Reshaping an antibody interface with a Rothia DUF2218 protein

A surface crowded with charge is awkward to bind, because every polar group that gets buried gives up water and needs a partner in return. This largely helical site on a DUF2218 domain-containing protein from Rothia posed that problem, with arginines, lysine and histidines mixed among acidic and nonpolar side chains.

The target sequence: MTETPQENTAVPAENQPAENYPAAESLPVRQRAVVATDRPARYIKQLGSHMGRKLGTAELPDGIRLTFNRDGIFRGYGDLRETDGALVMEVRAESDEQAAHLADVLDRHLVRFGERDELTVNFEAVPAS

The starting antibody Fv: VH: QVQLVQSGAEVKKPGASVKVSCKAFGYTFTDYYIHWVRQAPGQGLEWVGWIEADDGDTNYAQKFQGRVTMTRDTSISTAYMELSRLRSDDTAVYYCARALQEQEAFDIWGQGTMVTVSS VL: DIQMTQSPSSVSASVGDRVTIACRASESRVKSVNWYQQRPGKAPQLLIYATVFLQSGVPSRFSGSGSGTDFTLTINSLQPEDFATYYCQQVYSLPFTFGGGTKLEIK

Computed backbone of the complex, before any changes:
Amino acid sequence: MTETPQENTAVPAENQPAENYPAAESLPVRQRAVVATDRPARYIKQLGSHMGRKLGTAELPDGIRLTFNRDGIFRGYGDLRETDGALVMEVRAESDEQAAHLADVLDRHLVRFGERDELTVNFEAVPAS
Amino acid sequence: QVQLVQSGAEVKKPGASVKVSCKAFGYTFTDYYIHWVRQAPGQGLEWVGWIEADDGDTNYAQKFQGRVTMTRDTSISTAYMELSRLRSDDTAVYYCARALQEQEAFDIWGQGTMVTVSS
Amino acid sequence: DIQMTQSPSSVSASVGDRVTIACRASESRVKSVNWYQQRPGKAPQLLIYATVFLQSGVPSRFSGSGSGTDFTLTINSLQPEDFATYYCQQVYSLPFTFGGGTKLEIK
């Protein structure tokens, strides 16, 4: 965030000079969940609209990428993709702990949104490719 | 400095309403959710609901549905919680707290507002 | 509603002791918890989020862990300022719920 609601003496170091987020393929830790649903596009749109109010978003083929960059601190990516009969969620981060945290954030939100569909989310580590 | 500053203590009679304010300082108010949590004397913490500061979207715990209203005024970075038809078991300290998403930890809390309901 | 059960409800310990506080979720969908410290007469403060991550400014003597629905807050080398009540919290299902609290008294 670059703006405060009122002028005050506490100025966060928000807007840094040109900032490069790491390329997704350079991040060593990946976790992936394949969530069975007959409505993957609906949930992608719901998660993207909800999370995108606070996070960076970018379009992917058949989905979106969320950039977890709160307060100028990059934590990783969350990719949401549609496949036949499933929503595929994949997080990428610098460490196992960061990846687990991002996975947990996506898990919590999707499960609540899909409560009536009784969605099940199980993230698993993805070997380096 | 990031902080939430709440309005002062209130003493109310049963059947009345109370409106507590929560003013944000040192951060962009519209980027966060404001949660409300209460604590009866000597008791634990009970979640009341949230409001998203940006669009005003709310969600209330079922036990408060119909009696609680959460609002905000983005021009003064302030959230409000109004609780109506007060009864003695609504006596509690009411806290506001912020979270980036509604399903994340509450990282900054207001100082609390004591609401006493007595006949 | 998801119940968060803390134990013990209270504990007395000496400065320098190691203290462990447990929290159990009633449902397996709770895969992480947040921990808050509340000193007497003060608002709660976030200590640990997502089970293991220390909030900025929290001393390293605090740590968290979890396995299944069982979560633990550990304080190594207890200090006088750690006299407080500790709460766990789930934010998986509405209503969001806190544990009943564990009151830590310094001997």
């Amino acid at each position: 965030m670059t703006e405060t609601p009122q002028e005050n003496t506490a100025v966060p170091a928000e807007n840094q000079p040109a900032e490069n987020y790491p390329a997704a393929e350079s991040l060593p830790v990946r976790q992936r969940a394949v969530v069975a649903t007959d409505r993957p596009a609906r949930y992608i749109k719901q998660l993207g609209s909800h999370m995108g109010r606070k996070l960076g978003t970018a379009e992917l083929p058949d989905g979106i990428r969320l950039t977890f960059n709160r307060d100028g601190i990059f934590r990783g990516y969350g990719d949401l993709r549609e496949t036949d009969g499933a929503l595929v969620m994949e997080v990428r981060a610098e460490s196992d702990e960061q990846a687990a945290h991002l996975a947990d954030v996506l898990d919590r939100h999707l499960v609540r949104f899909g409560e009536r569909d009784e969605l099940t989310v199980n993230f698993e580590a993805v070997p380096a490719s | 400095q990031v902080q939430l500053v709440q309005s002062g203590a209130e003493v109310k009679k049963p059947g009345a309403s109370v409106k507590v304010s929560c003013k944000a300082f040192g951060y962009t108010f519209t980027d966060y959710y404001i949660h409300w949590v209460r604590q009866a004397p000597g008791q634990g913490l009970e979640w009341v609901g949230w409001i998203e500061a940006d669009d005003g979207d709310t969600n209330y715990a079922q036990k408060f549905q119909g009696r609680v209203t959460m609002t905000r005024d983005t021009s003064i970075s302030t959230a409000y919680m109004e609780l109506s038809r007060l009864r003695s078991d609504d006596t509690a300290v009411y806290y506001c707290a912020r979270a980036l998403q509604e399903q994340e930890a509450f990282d900054i809390w207001g100082q609390g507002t004591m609401v006493t309901v007595s006949s | 509603d998801i119940q968060m059960t803390q134990s013990p409800s209270s504990v007395s310990a000496s400065v320098g002791d190691r203290v462990t506080i447990a929290c159990r979720a009633s449902e397996s969908r709770v895969k992480s918890v947040n921990w808050y410290q509340q000193r007497p007469g003060k608002a709660p403060q976030l200590l640990i989020y997502a089970t293991v991550f220390l909030q900025s400014g929290v001393p390293s003597r605090f740590s968290g862990s979890g396995s299944g629905t069982d979560f633990t807050l550990t304080i190594n080398s207890l200090q006088p300022e750690d006299f407080a009540t500790y709460y766990c919290q789930q934010v998986y299902s509405l209503p969001f719920t806190f544990g009943g609290g564990t009151k830590l008294e310094i001997k």

All structures and effects on binding were computed, not measured, and reflect how a prediction judged each interface. Numbering is sequential along each chain, and antibody residues are marked heavy or light.

At the start, heavy Glu52 formed salt bridges with target Arg53 and Lys54, while the heavy CDR3 loop reached target Arg70, Arg108, His109 and Arg112. The light chain lay along the target's helical stretch from Glu97 to Arg112.

Isoleucine in place of heavy Thr28 was predicted to be binding-neutral. This CDR1 threonine only grazed target Glu3, and isoleucine found no lasting partner, so the starting design remained the current lead.

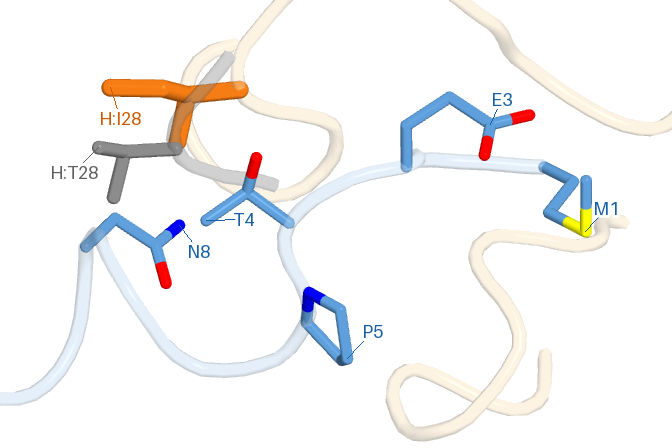
Isoleucine (orange) in place of heavy Thr28 (gray), with target residues including Glu3, Thr4 and Pro5 in blue. Only one of the repeated predictions is pictured each time, with dashes for its possible hydrogen bonds; the text counts only contacts that most of the models share.

Set against the current lead, arginines in place of heavy Glu102 and heavy Asp107 came out far worse in the prediction. These CDR3 acids had paired with target Arg112 and Arg70, respectively. The mutant could not be placed reliably, so repulsion from those arginines was plausible but only an inference.

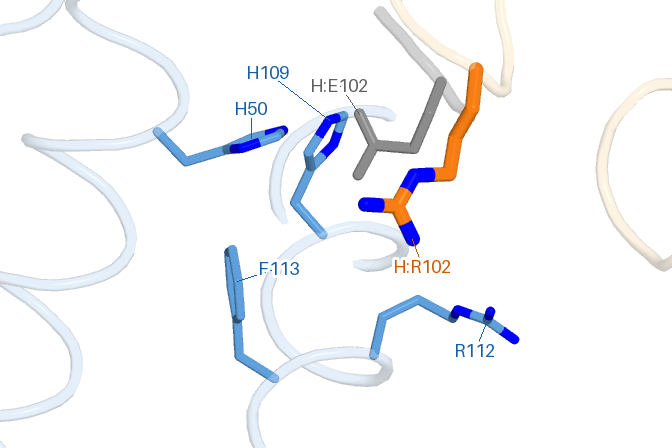
Arginine in place of heavy Glu102, with target His50, His109 and Arg112.

The mutant with tyrosines in place of heavy Gln103 and light Lys31 lost much of its predicted affinity. The CDR3 glutamine had hydrogen-bonded to target Arg108 and Arg112, and the CDR1 lysine had bridged to target Asp107. No dependable pose emerged. Bulky rings may have disrupted this polar network, though neither swap could be blamed alone.

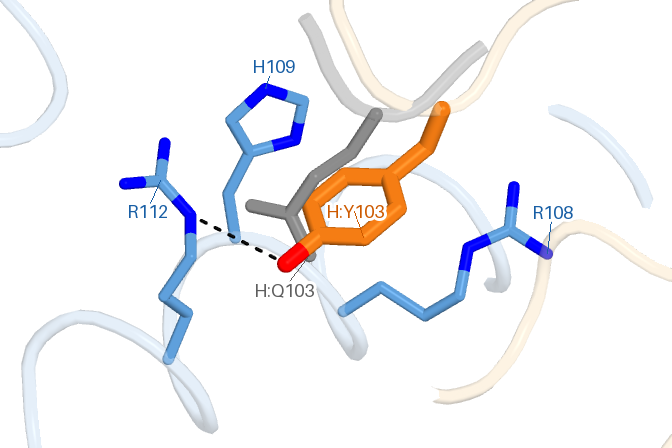
Tyrosine in place of heavy Gln103, with target Arg108, His109 and Arg112.

It seemed that glutamate in place of heavy Asp54 was inconsequential for modelled binding. This CDR2 acid went from brushing target Lys54 to brushing target Arg53. The pose shifted and traded contacts elsewhere, and the swap was not kept.

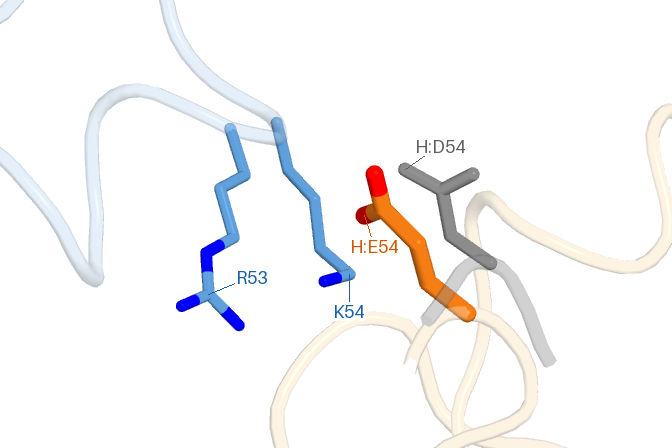
Glutamate in place of heavy Asp54, with target Arg53 and Lys54.

Tryptophan in place of heavy Asp55, together with threonine in place of heavy Glu102, was a predicted gain for binding. In CDR2, the aspartate had hardly reached target Arg53, whereas tryptophan packed against it, as broad rings often do with arginine. Threonine gave up the glutamate's bonds to target His50 and Arg112 and, in a shifted pose, settled against nonpolar target Leu55, Phe68 and Val105. Heavy Asp54 and heavy Asp57 also gained salt bridges to target Lys54 and Arg53, respectively. The credit could not be divided, and both swaps entered the current lead.

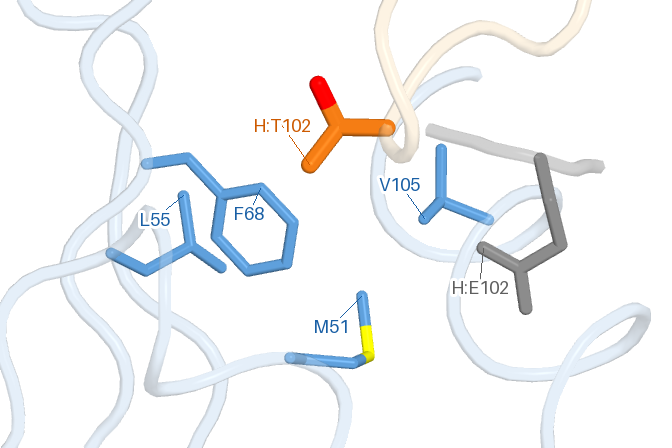
Threonine in place of heavy Glu102, with the old binder laid onto the new pose beside target Met51, Leu55, Phe68 and Val105.

Compared with that lead, tyrosine in place of heavy Trp55 plus lysine in place of light Phe53 was computed to be far worse. The tryptophan had rested on target Arg53, and the light CDR2 phenylalanine on target Glu97 and His101. Poorer aromatic packing at either spot could have been responsible, but the pose was too uncertain to tell.

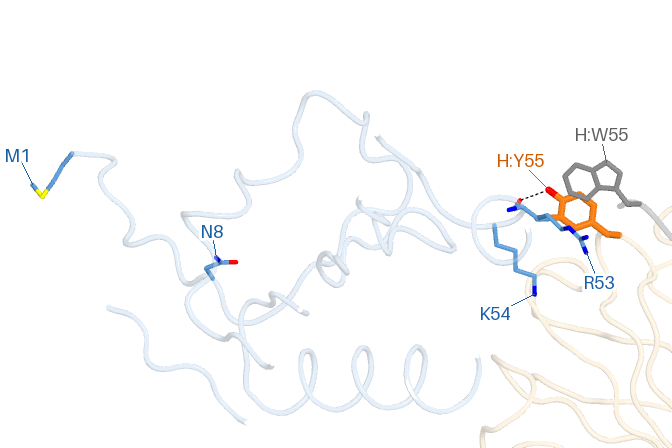
Tyrosine in place of heavy Trp55, with target Arg53 and Lys54.

The mutant carrying glutamate in place of light Phe96 suffered a large drop in predicted affinity. In the current lead, this CDR3 ring lay against target Arg112. An acid could in principle have paired with that arginine, yet no convincing complex was found.

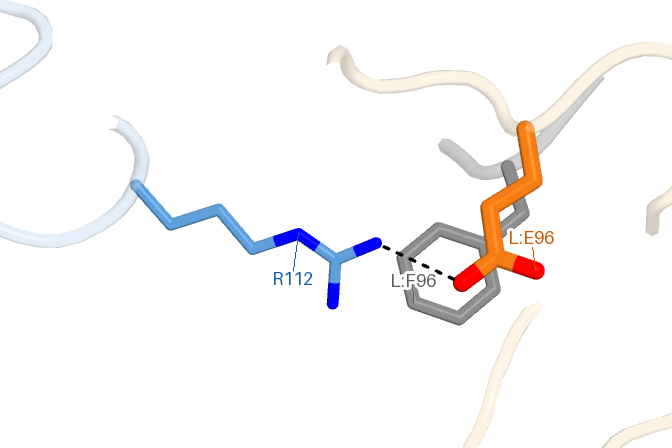
Glutamate in place of light Phe96, with target Arg112.

Valine in place of heavy Trp55, combined with tyrosine in place of light Phe53, appeared unfavorable to modelled binding. Tyrosine preserved the packing against target Glu97 and His101 and added a hydrogen bond to the former's backbone. Valine scarcely reached target Arg53, and heavy Asp54 lost its salt bridge. Removing the tryptophan looked the likelier cause, although no mutant isolated it.

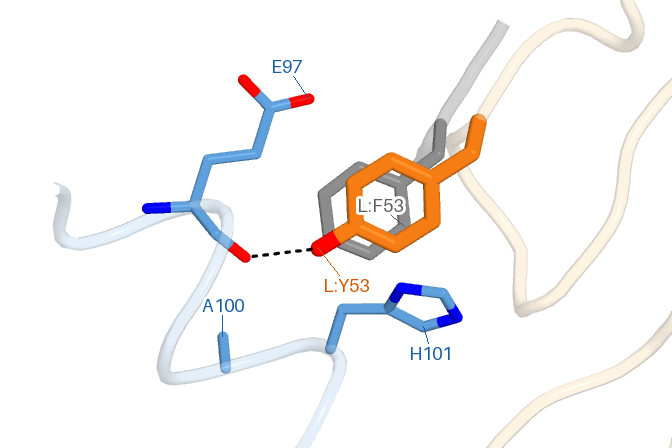
Tyrosine in place of light Phe53, with target Glu97, Ala100 and His101.

Methionine in place of light Tyr49, with phenylalanine in place of light Tyr92, was a large predicted loss for binding. The framework tyrosine had packed against target His101, which methionine only skimmed. In CDR3, phenylalanine stayed on target Arg108 and met target Val111, but the tyrosine's hydrogen bond to target Asp104 was gone. The pose also moved, and either swap could have been at fault.

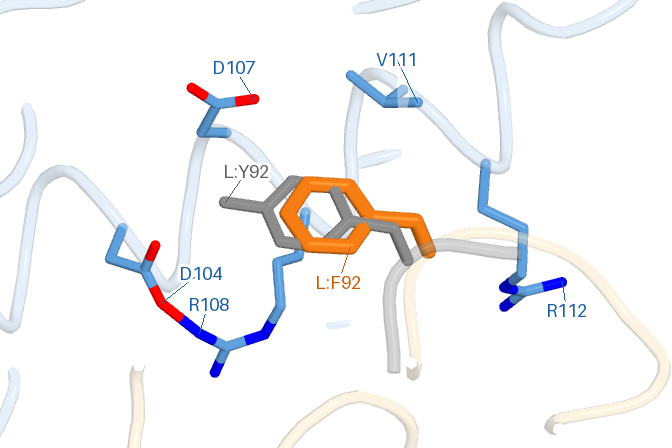
Phenylalanine in place of light Tyr92, with target Asp104, Asp107, Arg108 and Val111.

Against the current lead, asparagine in place of light Phe96 was predicted to bind far worse. Its position on the target could not be settled. Since a neutral amide and an acid had fared alike, the probable cost was losing the ring against target Arg112, more than any effect of added charge.

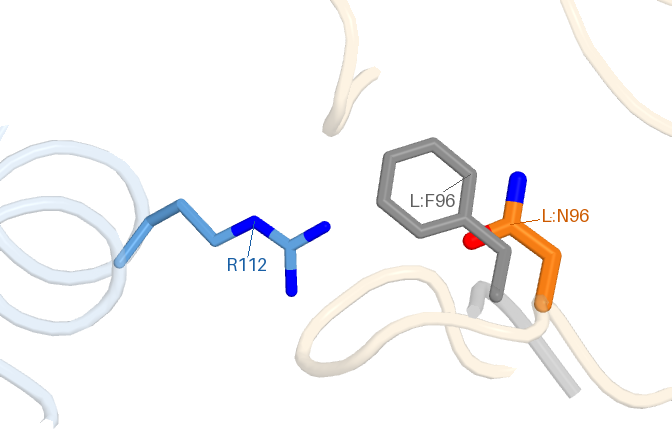
Asparagine in place of light Phe96, with target Arg112.

The mutant with alanine in place of heavy Asp31 lost predicted affinity. This CDR1 aspartate had made only glancing contact with target Lys54. Alanine packed against target Pro12 and heavy Thr28 picked up target Glu14, while light Arg29 and light Ser93 let go of target Glu115. The local contacts did not explain the loss.

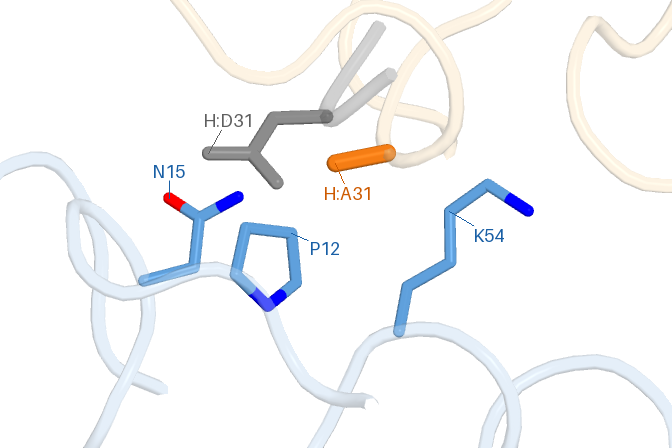
Alanine in place of heavy Asp31, with target Pro12, Asn15 and Lys54.

It seemed that tyrosine in place of heavy Glu52 was strongly unfavorable to modelled binding. The CDR2 glutamate's salt bridge to target Lys54 gave way to a marginal touch, and heavy Thr30 and heavy Asp57 lost their bonds to target Lys54 and Arg53, respectively. New salt bridges from heavy Asp31 and heavy Asp54 apparently could not compensate.

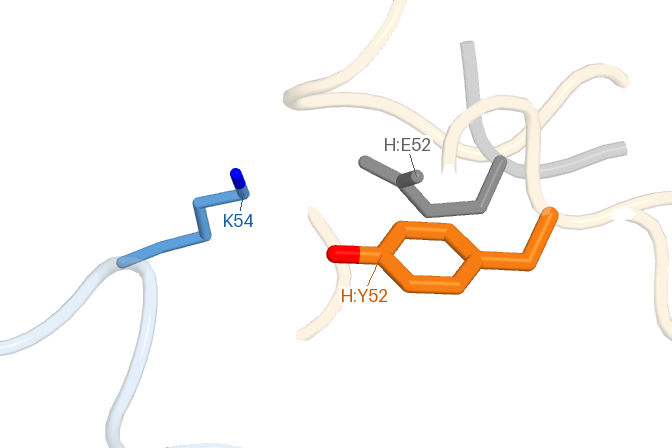
Tyrosine in place of heavy Glu52, with target Lys54.

Aspartate in place of heavy Glu52 was a computed gain for binding and joined the current lead. The glutamate had by then been bridging only to target Lys54, whereas the shorter acid engaged target Arg53 as well. As the pose shifted, heavy Tyr33 came against target Lys54, though heavy Asp54 lost its bridge. Taken with the tyrosine result, this suggested that the position needed negative charge and fitted better with a shorter reach.

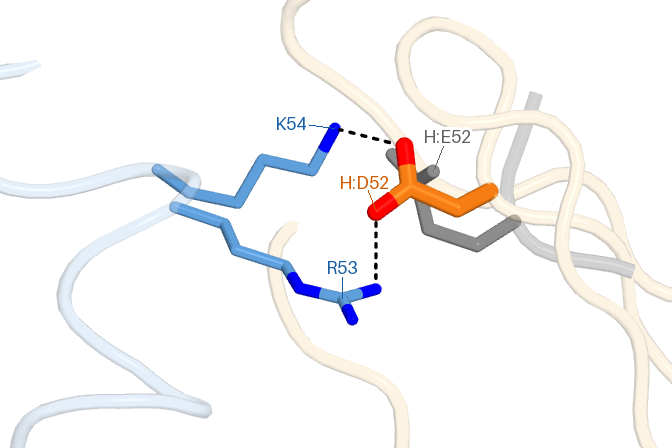
Aspartate in place of heavy Glu52, with target Arg53 and Lys54.

Relative to that lead, isoleucine in place of heavy Gln101 was predicted to bind better, and it was kept. The CDR3 glutamine had packed against target Met51, Lys54 and His109 and hydrogen-bonded to the methionine's backbone. Isoleucine retained that packing, added target His50, and bonded to target His109 through its own backbone. With another shift in pose, heavy Thr102 regained contact with target Leu55 and Phe68. A branched hydrocarbon probably suited these partly nonpolar surroundings better than an amide.

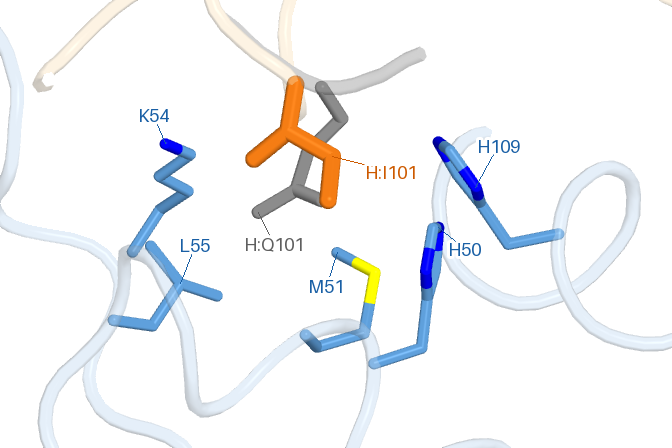
Isoleucine in place of heavy Gln101, with target His50, Met51, Lys54, Leu55 and His109.

The best design overall carried Asp52, Trp55, Ile101 and Thr102 in the heavy chain, with the light chain unchanged. Its interface was modelled with confidence, and it was predicted to bind far better than the start.

The final sequence: VH: QVQLVQSGAEVKKPGASVKVSCKAFGYTFTDYYIHWVRQAPGQGLEWVGWIDADWGDTNYAQKFQGRVTMTRDTSISTAYMELSRLRSDDTAVYYCARALITQEAFDIWGQGTMVTVSS VL: DIQMTQSPSSVSASVGDRVTIACRASESRVKSVNWYQQRPGKAPQLLIYATVFLQSGVPSRFSGSGSGTDFTLTINSLQPEDFATYYCQQVYSLPFTFGGGTKLEIK

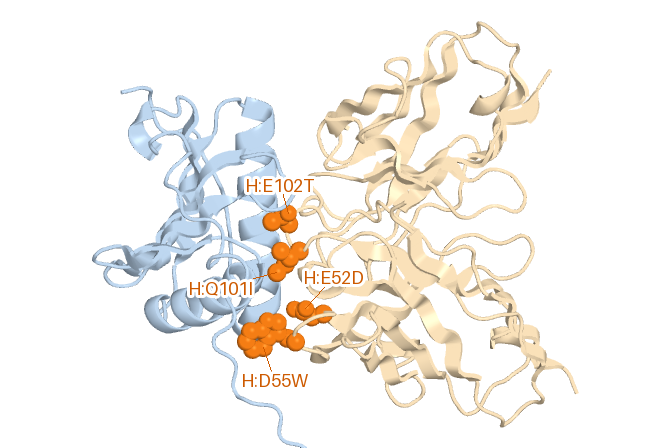
The final complex, with the target pale blue, the binder pale orange and the side chains that differ from the start as orange spheres.

For this target, the predictions favored a short acid at heavy position 52, facing target Arg53 and Lys54, and a branched nonpolar residue at heavy 101, against target His50, Met51 and His109. As a pair, they favored a broad ring at heavy 55 on target Arg53 and a small uncharged residue at heavy 102 on target Leu55, Phe68 and Val105. They also favored keeping the ring of light Phe96 on target Arg112. Paired swaps argued, less directly, for retaining heavy Gln103 and light Lys31, along with the aromatics at light 49, 53 and 92. The changes to avoid were arginines facing the target's arginines, tyrosine at heavy 52, alanine at heavy 31, and an acid or small amide at light 96.